Designing a minibinder for aspartate dehydrogenase

The target is aspartate dehydrogenase from Eubacteriales.

Target sequence: MAIFCRHPKSVIVAKSNVIQFDQSGFPMRLETMECLICGKRYYAWNYIKKSELDELSTGKSVLCKWENVE

Starting binder: SRDAYLALLRELERRYAGFPKVRDKVRILIRGVENGLDDPTEILGGLPRIEPSSPEEARRRLAAAQNDPDYDAWNVALDRVKEAWAAMLQ

In silico complex, binder last:
């Protein structure tokens, strides 16, 4: 019997500094998620909230590739 | 229900017709749901992305997005989509 979880309640457990953009130029960040129901951790490309852009644009932590992670 | 989720997405498509970048993403979501997906993060996360060549290019692209009124509208629309998806799963 397999238990299938749709991860309807997940939280961000880590935000990377790896930034990419969709085809419209909207910024996305690679984040580690954890499902509160089943406990599975997984990666997701999530859109960055506009409120977070000010912090990123003034910070020194913006990375363009995973190999630049510090 | 799935039909209610699609109805919400079609309403957003009409509501955001004046924001082409938002409307196009809502259309992608509609097609994904019609093809048996439903999680908006999964559907949109499967699309091609642009990798900036340097941190400086990334910062320039971030500033361009911050000044794009479609991006403001997208933040609002996506929150609505995620709420509808969560409601469907209850």
């Amino acid at each position: 019997m397999a238990i299938f979880c749709r991860h309807p309640k997940s939280v961000i457990v880590a935000k990377s500094n790896v930034i990419q953009f969709d085809q419209s130029g909207f910024p996305m960040r690679l984040e580690t998620m954890e499902c509160l129901i089943c406990g599975k951790r997984y990666y997701a490309w999530n859109y960055i909230k506009k409120s977070e852009l000010d912090e990123l644009s003034t910070g020194k932590s913006v990375l363009c590739k995973w190999e630049n992670v510090e | 229900s799935r039909d209610a989720y699609l109805a919400l997405l079609r309403e957003l498509e009409r509501r955001y017709a004046g924001f082409p970048k938002v409307r196009d993403k809502v259309r992608i979501l509609i097609r994904g749901v019609e093809n048996g997906l439903d999680d908006p993060t999964e559907i949109l996360g499967g699309l091609p992305r642009i990798e900036p060549s340097s941190p400086e290019e990334a910062r320039r692209r971030l500033a361009a997005a911050q000044n794009d009124p479609d991006y403001d509208a997208w933040n609002v629309a996506l929150d609505r989509v995620k709420e509808a998806w969560a409601a469907m799963l209850q």

All structures and binding effects here are computed and would need confirming by experiment.

Binder Pro48 rests against target Gln23, and binder Trp85 grazes target Arg6, His7 and Pro8. Is swapping Pro48 to Asn and Trp85 to Arg harmful or helpful?

Result: Helpful, by prediction, and this mutant becomes the running best. Asn48 makes little contact, but Arg85 hydrogen-bonds to the target's Arg6 backbone. That exposed loop may suit a flexible donor better than a bulky ring.

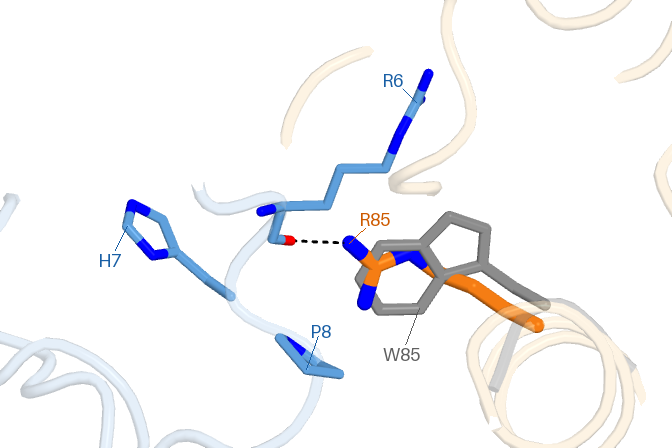
Trp85 to Arg beside target Arg6, His7 and Pro8, with the old side chain gray, the new orange and the target's residues blue. These views use one predicted model apiece and draw its polar contacts as dashes; the description keeps to bonds found in a majority of the models.

Binder Arg49 hydrogen-bonds to target Gln20 and lies against Phe21, Met28 and Trp45. Binder Pro52 touches target Phe21, and binder Asp70 grazes target Phe26. Is the mutant with Arg49 to Lys, Pro52 to Leu and Asp70 to Phe a poorer binder than the running best?

Result: No, it is predicted to be equivalent, and is not kept. Leu52 reaches target Cys64 and Phe70 meets target Phe26, while Lys49 trades the Gln20 bond for a backbone bond to target Gln23. Gains and losses may cancel.

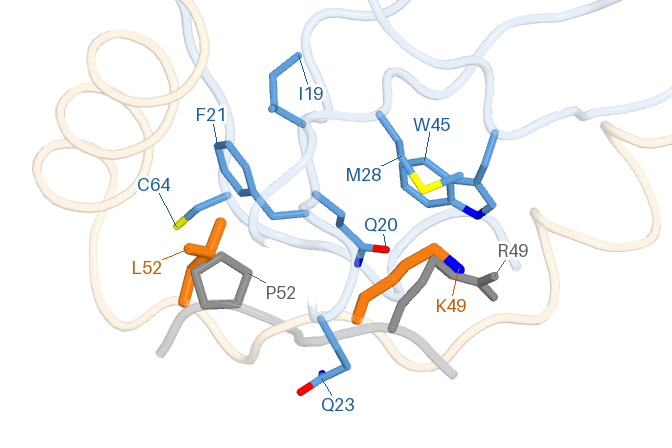
Arg49 to Lys and Pro52 to Leu near target Gln20, Phe21, Trp45 and Cys64.

Binder Lys21 bonds to the target's Ser24 backbone and touches Phe26. Binder Ala58 skims target Phe21, while binder Arg59 has no steady partner. Do Lys21 to Arg, Ala58 to Arg and Arg59 to Leu make this binder stickier?

Result: Yes, stickier as modelled, and all three swaps carry forward. Arg21 keeps lysine's contacts, and Leu59 contributes little contact. Arg58 lies against target Ile19 and bonds to the Asn17 backbone, so its added reach may explain the gain.

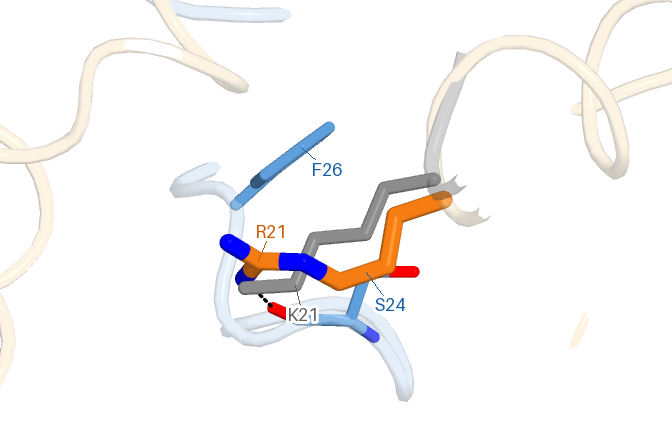
Lys21 to Arg beside target Ser24 and Phe26.

Binder Leu59 brushes target Leu56 and Ser57, and binder Ala65 sits on target Pro27. Is binding better after Leu59 to Val and Ala65 to Pro, or not?

Result: Not better; predicted binding is unchanged, and the running best stays. Pro65 adds contact with target Leu53, perhaps offset by proline's poor fit in a helix.

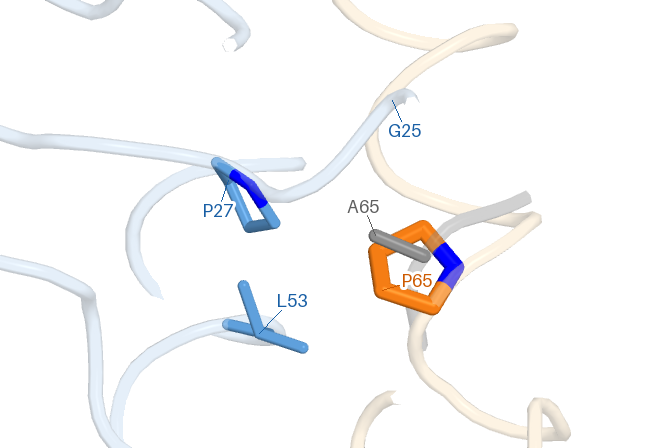
Ala65 to Pro near target Gly25, Pro27 and Leu53.

Binder Asp38 grazes target Arg6, binder Ile50 pairs backbones with target Phe21, and binder Trp74 lies against target Phe26 and Tyr47. Do Asp38 to Gly, Ile50 to Glu and Trp74 to Ile improve binding?

Result: No, they worsen predicted binding and are dropped. The backbone pairing survives, and Ile74 touches the same target rings, though it probably covers them less well than tryptophan's broad face.

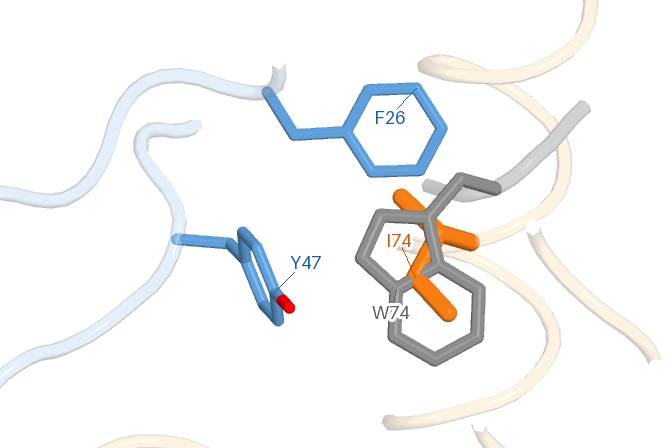
Trp74 to Ile beside target Phe26 and Tyr47.

Binder Arg21 bonds to the target's Ser24 backbone, binder Glu51 touches target Gln20, and binder Asp68 skims target Phe26. Is swapping Arg21 to Thr, Glu51 to Tyr and Asp68 to Glu harmful or helpful?

Result: Harmful, the prediction says, so none is kept. Tyr51 and Glu68 retain the old contacts. Thr21 still touches target Phe26 but loses Ser24, suggesting that this position needs a long hydrogen-bond donor.

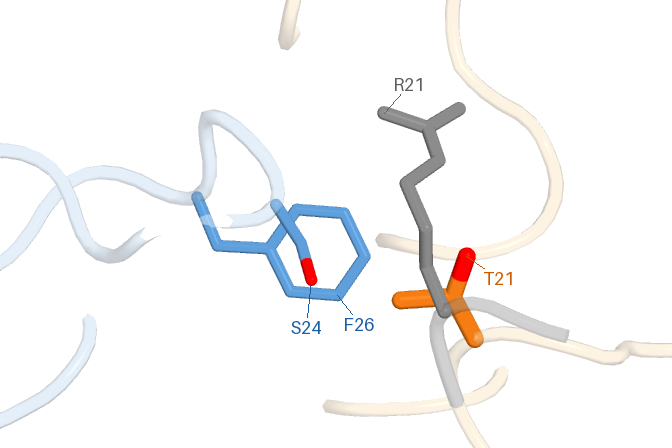
Arg21 to Thr beside target Ser24 and Phe26.

Binder Glu51 touches target Gln20, binder Leu59 brushes target Ser57, and binder Asp79 forms a salt bridge with target Lys49. Is the mutant with Glu51 to Arg, Leu59 to His and Asp79 to Glu a poorer binder than the running best?

Result: No, an equivalent one by computation, and it is set aside. Arg51 still touches target Gln20. His59 bonds to the target's Ser57 backbone, possibly compensating for the salt bridge that Glu79 loses.

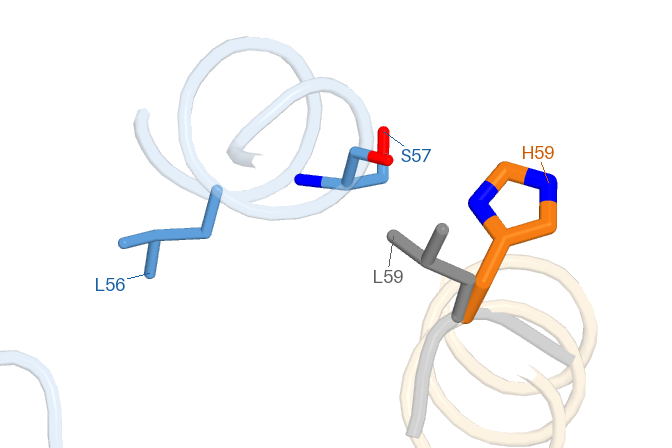
Leu59 to His near target Leu56 and Ser57.

Binder Arg49 bonds to target Gln20, binder Leu59 sits at the interface's edge, and binder Leu62 nestles among target Phe21, Leu53 and Leu56. Do Arg49 to Lys, Leu59 to Phe and Leu62 to Asn make this binder stickier?

Result: No, it is predicted to be less sticky and is discarded. Lys49 loses its bond, and Asn62 bonds to target Ser57 but leaves Leu56. Since Lys49 appears in an earlier neutral mutant, the likelier cost is polar asparagine in a hydrophobic patch.

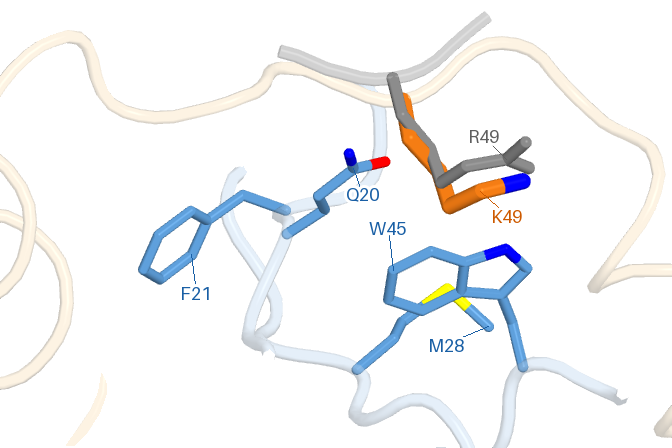
Arg49 to Lys near target Gln20, Phe21, Met28 and Trp45.

Binder Thr41 skims target Ala44 through Asn46, binder Ile50 pairs with target Phe21, and binder Leu59 grazes target Leu56 and Ser57. Is binding better after Thr41 to Ala, Ile50 to Glu and Leu59 to Arg, or not?

Result: Not better; modelled binding is unchanged, as is the running best. Ala41 and Arg59 stay peripheral, and Glu50 keeps the backbone bond. This tolerance points to Ile74 or Gly38 as the problem in the earlier Glu50 mutant.

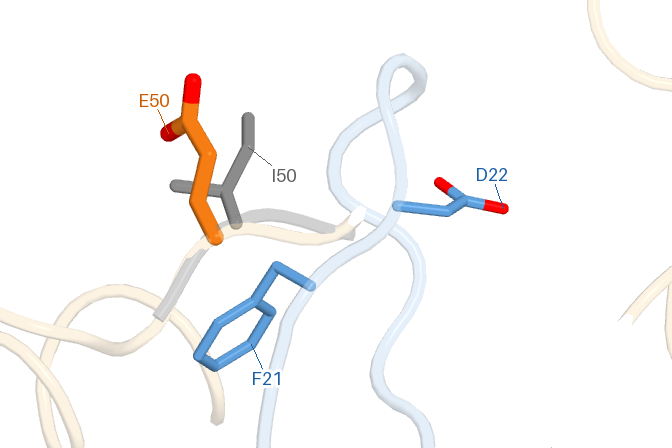
Ile50 to Glu beside target Phe21 and Asp22.

Binder Tyr71 contacts target Phe26, Pro27 and Leu53 and bonds to the Ile48 backbone. Binder Ala65 touches target Pro27, and binder Trp74 covers target Phe26 and Tyr47. Do Ala65 to Gly, Tyr71 to Val and Trp74 to Gln improve binding?

Result: No, predicted binding is far worse, and the mutant is rejected. It cannot be placed reliably on the target, so its contacts are unknown. Removing both rings probably strips the interface's hydrophobic core, and glycine may loosen its helix.

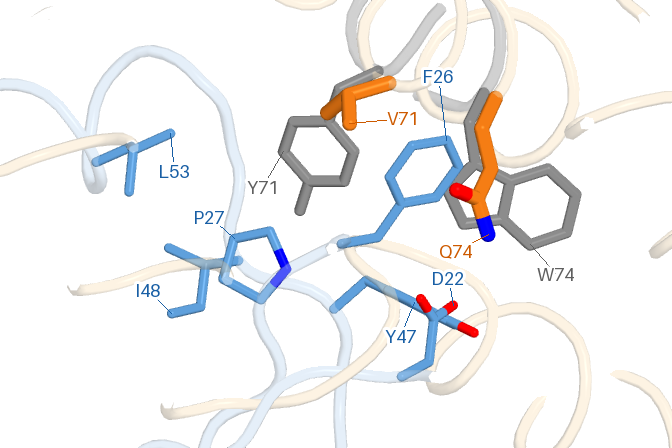
Tyr71 to Val and Trp74 to Gln, overlaid on the earlier design's pose, near target Phe26, Pro27, Tyr47 and Leu53.

Binder Lys25 forms a salt bridge with target Asp22 and bonds to Ser24. Binder Pro55 has no lasting contact, and binder Leu78 touches target Tyr47. Is swapping Lys25 to Thr, Pro55 to Gly and Leu78 to Lys harmful or helpful?

Result: Neither, by prediction, so the running best stands. Lys78 still meets target Tyr47, but Thr25 loses the polar bonds. The contacts do not explain why this costs so little.

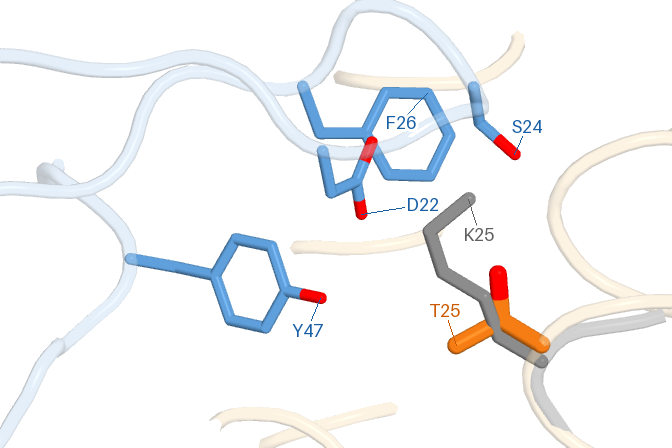
Lys25 to Thr near target Asp22, Ser24 and Phe26.

Binder Leu44 and Arg61 touch target Tyr47 and Phe21 respectively, and binder Arg58 engages target Asn17 and Ile19. Is the mutant with Leu44 to Met, Arg58 to Pro and Arg61 to Tyr a poorer binder than the running best?

Result: Yes, poorer as computed, and it is dropped. Met44 and Tyr61 keep their partners, while Pro58 exchanges target Asn17 and Ile19 for Phe21. Losing arginine's reach may be the cost, though binder Leu62 also slips off target Phe21.

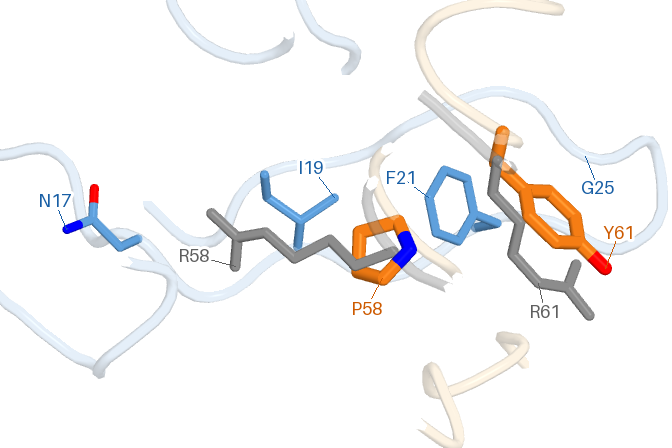
Arg58 to Pro and Arg61 to Tyr near target Asn17, Ile19 and Phe21.

Binder Thr41 skims the target strand at Asn46, binder Asp70 touches target Phe26, and binder Leu89 rests on target Pro8. Do Thr41 to Phe, Asp70 to Trp and Leu89 to Asp make this binder stickier?

Result: No, less sticky in the model, so none is retained. Phe41 presses against target Asn46 and Trp70 against target Phe26, but Asp89 loses target Pro8. Either that lost nonpolar contact or the added bulk could be responsible.

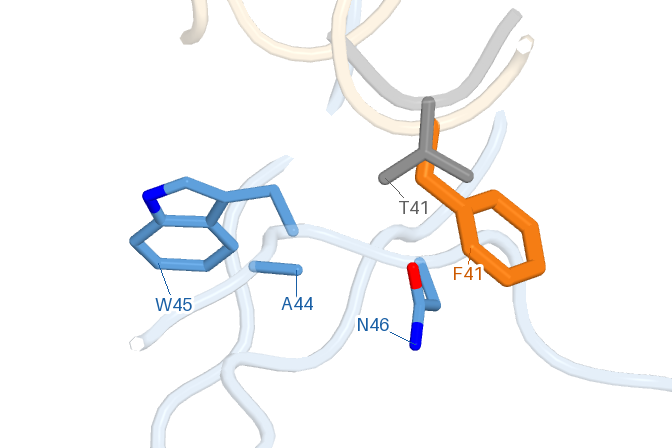
Thr41 to Phe beside target Ala44, Trp45 and Asn46.

Binder Arg15 has no steady partner, and binder Glu51 touches target Gln20. Binder Gln66 lies against target Leu53 and bonds to Asp54, Ser57 and, through its backbone, Lys50. Is binding better after Arg15 to Lys, Glu51 to Ala and Gln66 to Leu, or not?

Result: Better, yes, by prediction, and this becomes the running best. Ala51 still touches target Gln20. Leu66 gives up the side-chain bonds but keeps the packing and backbone bond, while binder Leu62 gains target Pro27 and Ser57. Snugger packing along the target helix is a plausible reason.

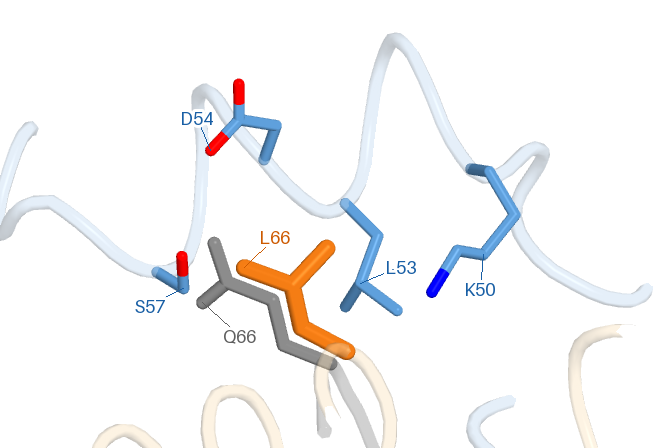
Gln66 to Leu near target Lys50, Leu53, Asp54 and Ser57.

Binder Leu66 contacts target Leu53 and Asp54, binder Asn67 grazes target Lys50, and binder Tyr71 bonds to the target's Ile48 backbone. Do Leu66 to Thr, Asn67 to Arg and Tyr71 to Phe improve binding?

Result: No, they are predicted to be roughly neutral and are not adopted. Thr66 keeps the backbone bond to target Lys50. Phe71 loses tyrosine's bond but contacts target Phe26, Pro27, Tyr47 and Leu53, suggesting that the ring matters more than the hydroxyl.

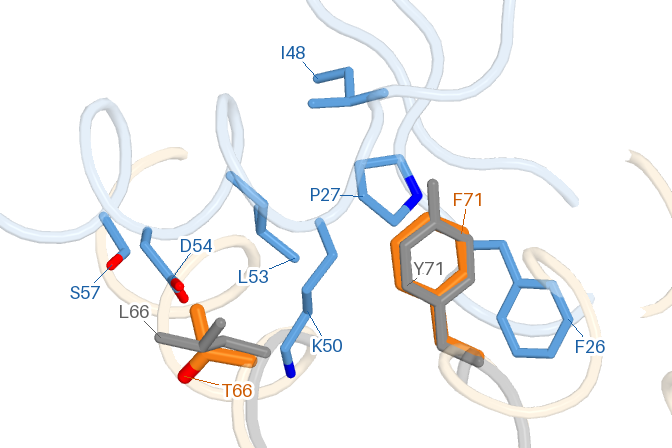
Tyr71 to Phe and Leu66 to Thr near target Phe26, Pro27, Ile48 and Leu53.

Binder Arg58 now rests on target Ile19 without its earlier hydrogen bond, and binder Asp68 skims target Phe26. Is swapping Arg58 to Tyr and Asp68 to Val harmful or helpful?

Result: Harmful, as modelled, and neither is kept. Tyr58 still touches target Ile19, Val68 has no steady contact, and binder Leu62 loses target Ile19 and Leu53. Either swap may be disturbing nearby packing.

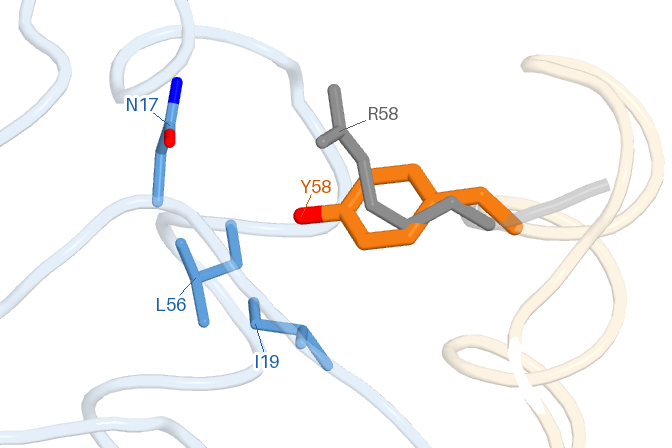
Arg58 to Tyr near target Asn17, Ile19 and Leu56.

The overall best, predicted to bind far better than the start, carries Arg15 to Lys, Lys21 to Arg, Pro48 to Asn, Glu51 to Ala, Ala58 to Arg, Arg59 to Leu, Gln66 to Leu and Trp85 to Arg.

Final binder: SRDAYLALLRELERKYAGFPRVRDKVRILIRGVENGLDDPTEILGGLNRIAPSSPEERLRRLAAALNDPDYDAWNVALDRVKEARAAMLQ

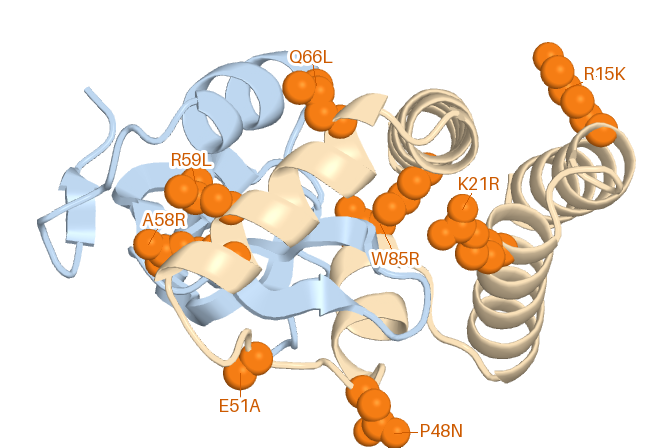
The final complex, with the target pale blue, the binder pale orange and the changed side chains as orange spheres.

Because swaps come in groups, preferences at single positions are inferences. The predictions favor a hydrophobic core over target Phe21, Phe26, Pro27, Tyr47 and Leu53, supplied by aromatic rings at binder positions 71 and 74 and leucine at 62. Around it, they favor long donors at binder 21 and 85 to reach the target backbone near Ser24 and Arg6, arginine at 58 against target Ile19, and leucine or threonine at 66. Binder position 50 bonds through its backbone and accepts a different side chain, while 59 tolerates several. The predictions argue against shrinking the core rings, making 62 polar, shortening 21, putting proline or tyrosine at 58 and, more tentatively, placing an acid at 89.